# A nanobody against a Phyllobacteriaceae metallophosphoesterase

A lone arginine stood out at the binding site on this Phyllobacteriaceae metallophosphoesterase, a positive charge among acidic and hydrophobic side chains. The binder was a 115-residue nanobody. Structures, and every gain or loss of binding, were computed rather than measured.

Target: MKLILVSDPHLVKPGEELFGSDPLANFEACIASINREHADADLVVFAGDITNDGEASAYAAAADRLEELVPPYRLIPGNHDERSGFARAFPTSINEDGFAHASLEVDGTRLILLDTLWPGNVAGKLCEKRLAWLDGELAAASDALLVMHHPPFEIGIPSMDDCRLREPVSIYV

Starting nanobody: QVQLVESGGALVQPGGSLRLSCAASGFTVSIQNMRWYRQAPGKEREWVAGMNVRGGPTSYEDSVKGRFTISRDDARNTVYLQMNSLKPEDTAVYYCNVFADTFYWGQGTQVTVSS

Folding the sequences together gives this model.
């Protein structure tokens, strides 16, 4: 299995900058690099914070540029993303229950993508529905690789620990 | 129900040509990322070629560039792999693959390049 993880594109309205950088230009360069060096990747996962402020035009730009990505891809939201804009731009990443979580088997490995978005909060959350789903997927798998935006425990960096999952979870791998 | 059925695998001499077909049902090939993989005896399955959605870019593994061509026929809901200038190292089972809600695989078709 060859998995590419891309974090934190933080796209803004096309033509605008973020802290002196051009996130759309960086996103395009990332796509070109993946196509050139990793066309054989089995999946590319965009692991949250696709847009900086949930801007509709930033989601539209992301969806448009991803048409050029050679490997298949999935996205999960981060604390900067907006749920309905994300869902409109990336409907193939959305489950029947309206979350961006997925359970995939790749070369005998269970890959679990977790939607930890808590609207209006920098911290993450797994609500009762998402926890029940995750519990079912873990019970069915012997080995699993989990991909999530929000860390499930403190890592000693105050700004990142403030973004962690706020409700304890039991994870068995 | 998503199904993929490969066909067209055969025994051919070096320098020969084959066209593999992947007949798809349960989804529309033009709106999905379609890929060919192959697995030689005793080796891991490897990516060969890909075709992105709506006529987006096609891509090829380096050893098949210029010899293999991925294409589709939307009316038949079928993806093809045209293989030219075949070499003994192209001997493998060839698999069609789609990523929709999850990964789906066909049963494979055997290609043997031997004198």
């Amino acid at each position: 299995m060859k998995l590419i993880l891309v974090s934190d594109p933080h796209l803004v309205k096309p033509g605008e900058e973020l802290f002196g950088s051009d996130p759309l230009a960086n996103f395009e360069a990332c796509i070109a690099s993946i196509n050139r060096e990793h066309a054989d990747a089995d999946l590319v996962v965009f692991a949250g914070d696709i847009t900086n402020d949930g801007e509709a035009s930033a989601y539209a730009a992301a969806a448009d540029r991803l048409e050029e990505l050679v490997p298949p891809y999935r996205l999960i939201p981060g604390n900067h993303d907006e749920r309905s804009g994300f869902a409109r731009a990336f409907p193939t990443s959305i489950n029947e229950d309206g979350f961006a979580h997925a359970s995939l088997e790749v070369d005998g490995t269970r890959l679990i993508l977790l939607d930890t978005l808590w609207p209006g909060n920098v911290a993450g959350k797994l609500c009762e529905k998402r926890l029940a789903w995750l519990d079912g997927e873990l019970a069915a798998a012997s080995d699993a690789l989990l991909v999530m935006h929000h860390p499930p425990f403190e890592i000693g960096i105050p700004s990142m620990d403030d973004c962690r999952l706020r409700e304890p979870v039991s994870i068995y791998v | 129900q998503v199904q993929l059925v490969e066909s067209g695998g055969a025994l051919v001499q070096p320098g020969g040509s084959l066209r593999l077909s992947c007949a798809a049902s349960g989804f529309t090939v033009s709106i999905q990322n379609m890929r060919w993989y192959r697995q030689a005896p005793g080796k891991e399955r490897e990516w060969v070629a890909g075709m992105n959605v709506r006529g987006g870019p096609t891509s090829y593994e380096d050893s098949v560039k210029g010899r293999f061509t991925i294409s589709r026929d939307d009316a038949r809901n079928t993806v093809y792999l045209q293989m030219n200038s075949l070499k003994p190292e192209d001997t493998a089972v060839y698999y069609c693959n789609v990523f929709a809600d999850t990964f789906y695989w066909g049963q494979g078709t055997q290609v043997t390049v031997s004198s």

Numbering runs sequentially along each chain, without an antibody scheme. Each round edited the incumbent, the best nanobody so far.

## The CDR loops along the target's 67–74 stretch

Round 1 tried N33->L/N52->I/F99->L/D101->Y. Binder N33, N52 and D101 had hydrogen-bonded to target V70, E67/L69 and R74 respectively, mostly through backbone, while F99 lay against L43, P72, R74 and L104. Predicted affinity fell sharply, and no reliable pose emerged. Hydrophobic replacements for the asparagines may have left target backbone without partners.

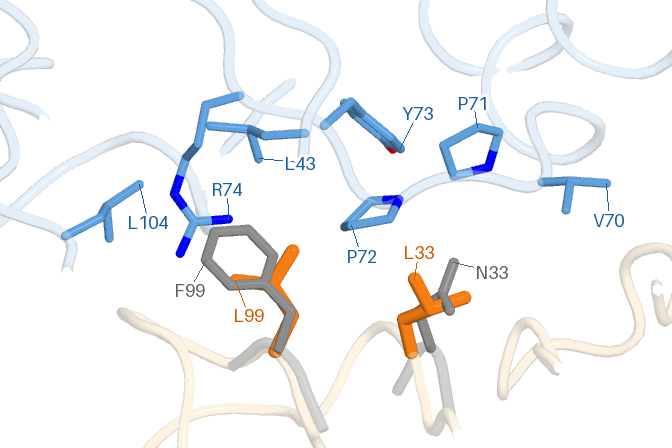
F99->L and N33->L near target V70, P72 and R74, with old side chains gray, new ones orange and target residues blue. Here and below, any dashes link polar atoms that lie close in one sampled model; only those that persist from model to model count as bonds in the text.

Round 2 made V29->F/F99->Y/T102->D. Binder V29 had no lasting contact, F99 covered the patch around target P72, and T102 grazed L104. The variant was predicted to bind far worse. Its placement was uncertain, so contacts offered no explanation.

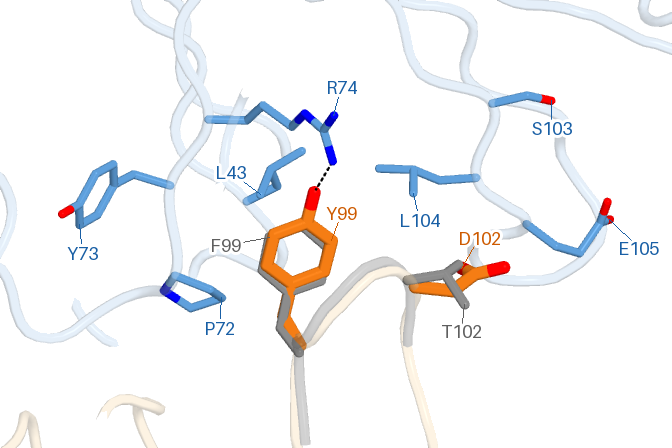
F99->Y and T102->D beside target P72, R74 and L104.

Round 3 combined N52->D/P57->F/D101->S/F103->I. Besides the hydrogen bonds of binder N52 and D101, this involved P57, resting on target E68 and V70, and F103, on L43 and V106. Predicted affinity decreased. Binder D52 and S101 lost those bonds, F57 kept only target E68, and I103 only V106. Aspartate cannot donate to backbone carbonyls as asparagine can, which probably contributed.

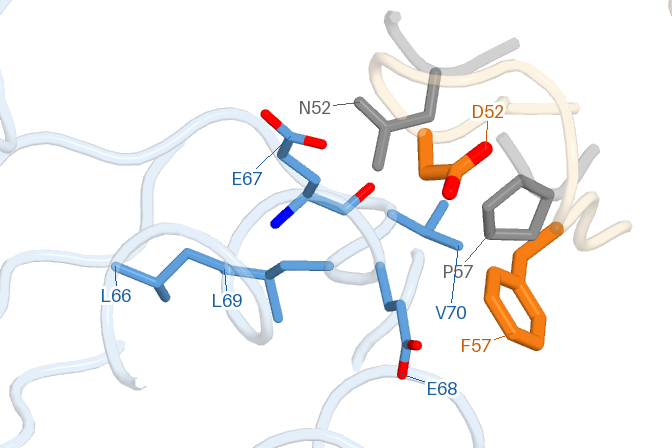
N52->D and P57->F near target E67, E68 and V70.

Round 4 introduced N33->D/F99->P/D101->G, where the old residues had met target V70, P72 and R74. This was expected to hurt badly, and the complex could not be modelled with confidence. Proline and glycine may have reshaped CDR3 while removing its aromatic cover of target P72.

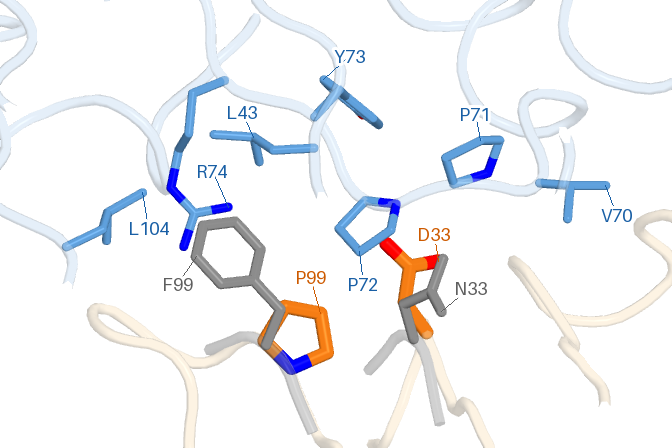
F99->P and N33->D around target V70, P72 and R74.

## The acidic helix and the hydrophobic strands

Round 5 paired R54->E/F103->V. Binder R54 had formed a salt bridge with target E67 on a helix, and F103 touched L43 and V106 on the strands. Predicted affinity dropped steeply, leaving no dependable pose. Repulsion from the acidic helix and a shorter reach to the strands were both plausible causes.

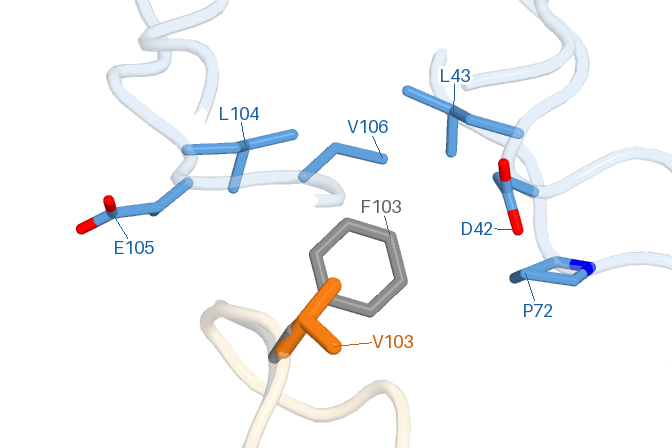
F103->V facing target L43, P72 and V106.

Round 6 tested P57->K/F99->Y/T102->D. Binder P57 had lain on target E68 and V70, F99 on the P72 patch, and T102 just within reach of L104. This design was predicted to bind better and became the incumbent. Binder K57 formed a salt bridge with target E68, Y99 kept the ring's packing and added a hydrogen bond to R74, and D102 only brushed the strand. The new polar contacts probably helped. Round 2 had shared both CDR3 edits, so their effect apparently depended on context.

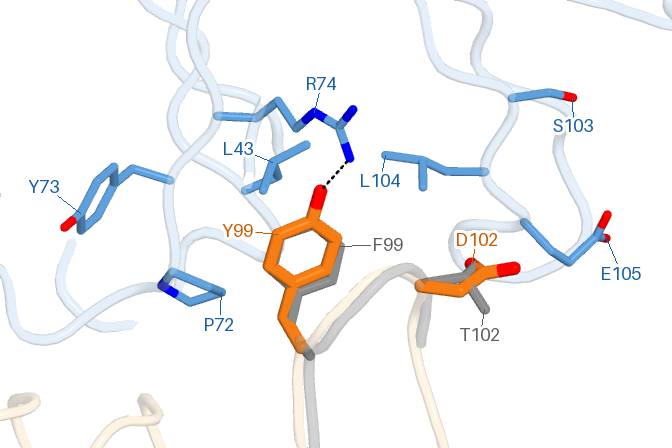
F99->Y and T102->D with target L43, P72, R74 and L104.

Round 7 made G50->M/F103->H. Binder G50 had skimmed target V70, while F103 now rested on D42, L43, L104 and V106. A large decrease in predicted affinity followed, without a trustworthy pose. Methionine may have crowded the interface, and polar histidine may have suited the hydrophobic strands poorly.

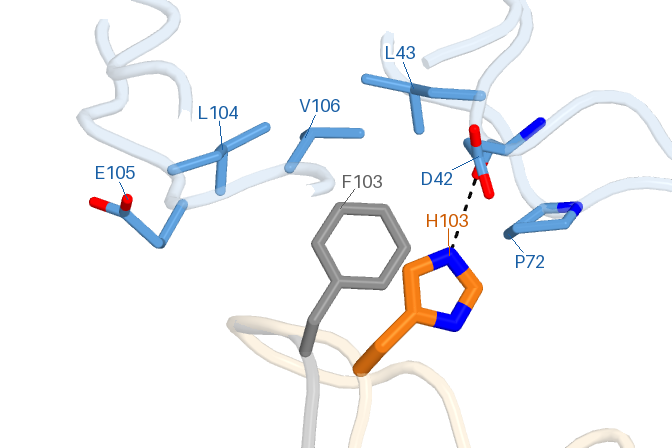
F103->H against target D42, L43, L104 and V106.

## The loops flanking the central patch

Round 8 tried V29->F/D101->R. Binder V29 still lacked a steady partner, and D101 by now only grazed target R74 and L104. Predicted affinity rose, and both edits were carried forward. Binder R101 bonded to target R74 through its own backbone, hydrogen-bonded to the backbone of P91 and I94, and lay against T92. F29 made no steady contact, so the arginine's long reach was the likelier explanation, though it was not tested alone.

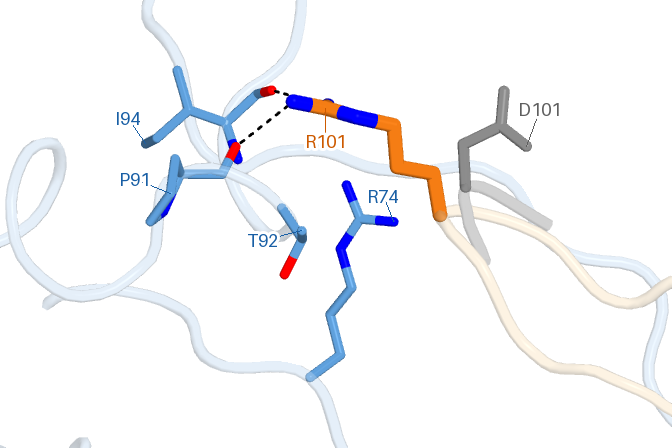
D101->R among target R74, P91, T92 and I94.

Round 9 brought N52->F/R54->K. Binder N52 had bonded to target L69's backbone, and R54 formed salt bridges with D64, E67 and E68. The pair was expected to hurt greatly, and no convincing pose was found. Since lysine preserved the charge, suspicion fell on the bulky ring replacing a hydrogen-bonding amide.

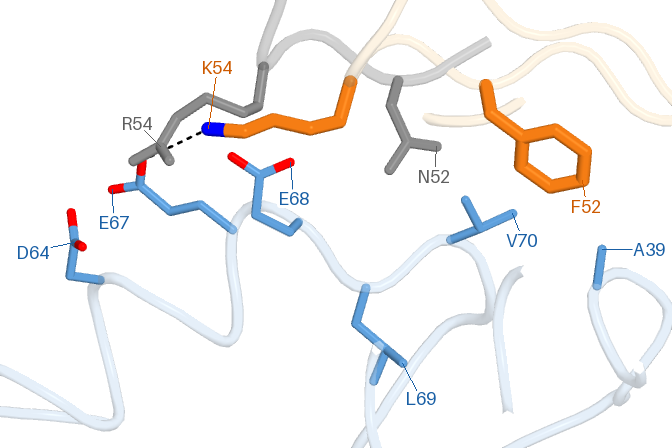
R54->K and N52->F near target D64, E67, E68 and L69.

Round 10 tested R35->M/D102->L/F103->K. Binder R35 had bonded to the backbone of target loop residues A39 and A41, D102 touched L104, and F103 covered L43, P72 and V106. The result was predicted to bind much worse and had no settled pose. Methionine could not replace arginine's hydrogen bonds, and lysine probably put a charge on a hydrophobic surface.

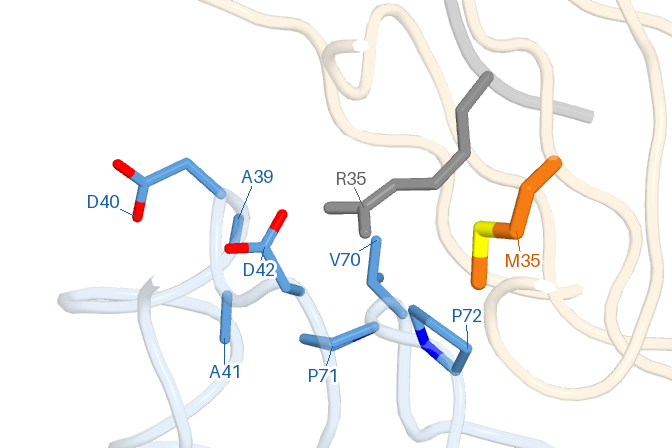
R35->M beside target A39, A41 and P72.

## Around target V70 and R74

Round 11 combined S59->D/Y99->W/D102->E. Binder S59 had sat on target V70, Y99 packed around P72 and bonded to R74, and D102 met L104. Predicted affinity fell a long way, and the pose was unreliable. A charge against valine or an oversized ring might each have been responsible.

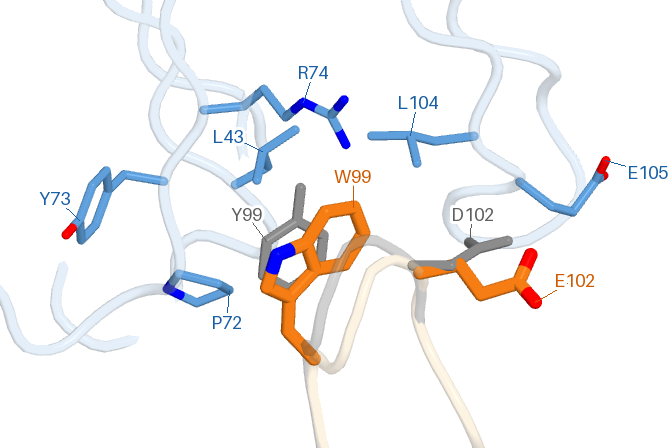
Y99->W and D102->E near target P72, R74 and L104, with the variant laid onto the earlier design's pose.

Round 12 made R54->G/Y99->F, replacing the binder's salt-bridge partner for the target helix and its hydroxyl beside target R74. Predicted affinity decreased greatly. Binder G54 had no steady contact, and F99 packed without the hydrogen bond. Binder R35 also lost its bonds to target A39 and A41, and Y37 its bond to D42, suggesting that the disturbance spread beyond the edits.

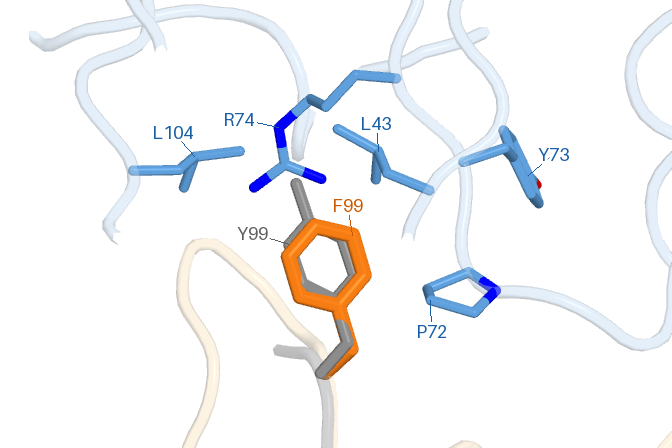
Y99->F with target L43, P72, R74 and L104.

Round 13 paired K57->Y/R101->N. Binder K57 had rested on target V70, while R101 bonded to R74, P91 and I94. The variant was predicted to bind far worse. Binder Y57 only skimmed target E68, and N101 made just glancing contacts. Asparagine was probably too short to reach the backbone that arginine had engaged.

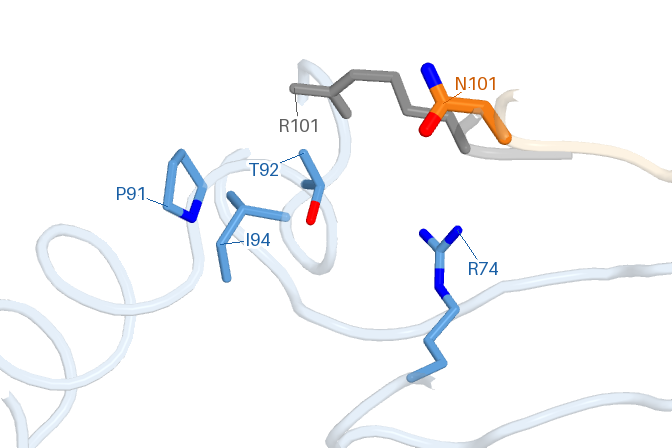
R101->N near target R74, P91, T92 and I94.

## The two ends of the interface

Round 14 tried R54->K/F103->Y. Binder R54 had engaged target D64, E67 and E68, and F103 lay on L43, P72 and V106. Although conservative, the edits were expected to hurt severely, and no credible pose resulted. A hydroxyl on the hydrophobic patch was one possible cause, but lysine's part could not be separated.

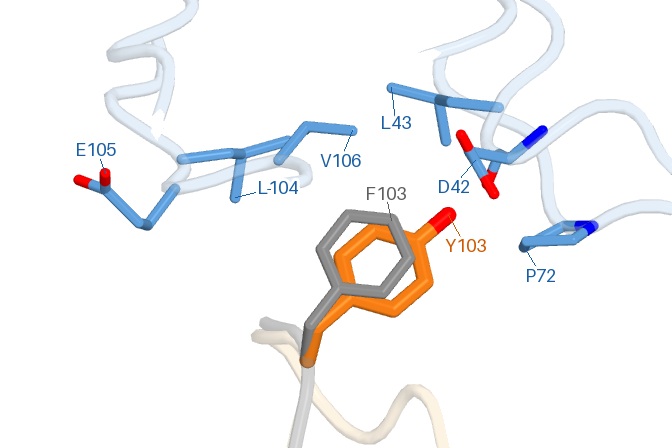
F103->Y near target L43, P72 and V106, with the variant laid onto the earlier design's pose.

Round 15 introduced S30->P/N33->S/M34->V/R54->A. Binder S30 and M34 had no steady contacts, N33 grazed target L69, and R54 held its salt bridges to the helix. Predicted affinity increased, and the variant became the incumbent. Binder S33 packed on target P72, A54 rested on E67, P30 brushed T92, and V34 stayed out of contact. Unedited binder Q32 and N52 gained hydrogen bonds to the backbone of target Y73 and L66 respectively. Smaller side chains may have let the loops settle closer, and the salt bridges at position 54 appeared dispensable in this combination.

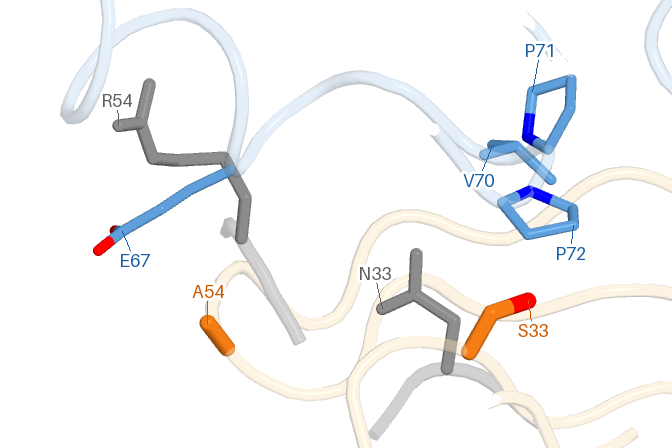
R54->A and N33->S near target E67, V70 and P72, with the previous binder laid onto the variant's pose.

## What the target wants

The round 15 design was the best overall, with a confidently modelled interface and a predicted affinity far above the start. It carried the edits of rounds 6, 8 and 15.

Final nanobody: QVQLVESGGALVQPGGSLRLSCAASGFTFPIQSVRWYRQAPGKEREWVAGMNVAGGKTSYEDSVKGRFTISRDDARNTVYLQMNSLKPEDTAVYYCNVYARDFYWGQGTQVTVSS

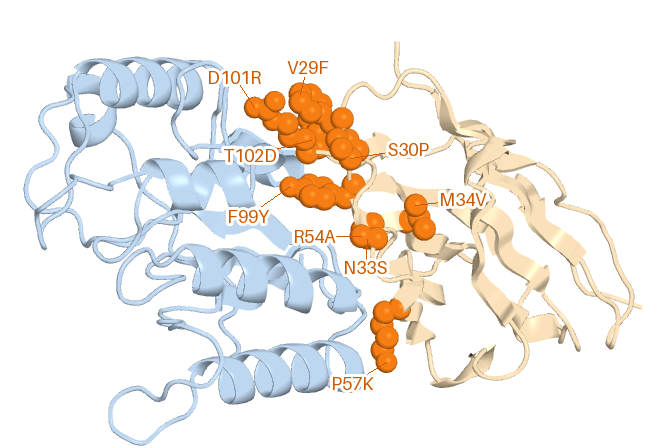
The final complex, with the target pale blue, the binder pale orange and side chains that differ from the start as orange spheres.

The predictions favored hydrogen bonds to exposed target backbone: binder N52 to L66, E67 and L69, Q32 to Y73, R35 to A41, and a long R101 to I94. They also favored aromatic cover around target P72, with binder Y99 offering a hydroxyl to R74 and F103 lying on L43 and V106. Small binder residues fitted at 33, 54 and 59, with K57 alongside target E68 and V70. In the framework, binder W47 packed on target A39 and D40, and R45 paired with D107.

The predictions disfavored replacing binder N52, R35 or F103, shortening R101, putting leucine, proline or tryptophan at 99, adding bulk at 50, and placing acids at 33, 54 or 59. Every edit had companions, so these preferences remained inferences from combinations.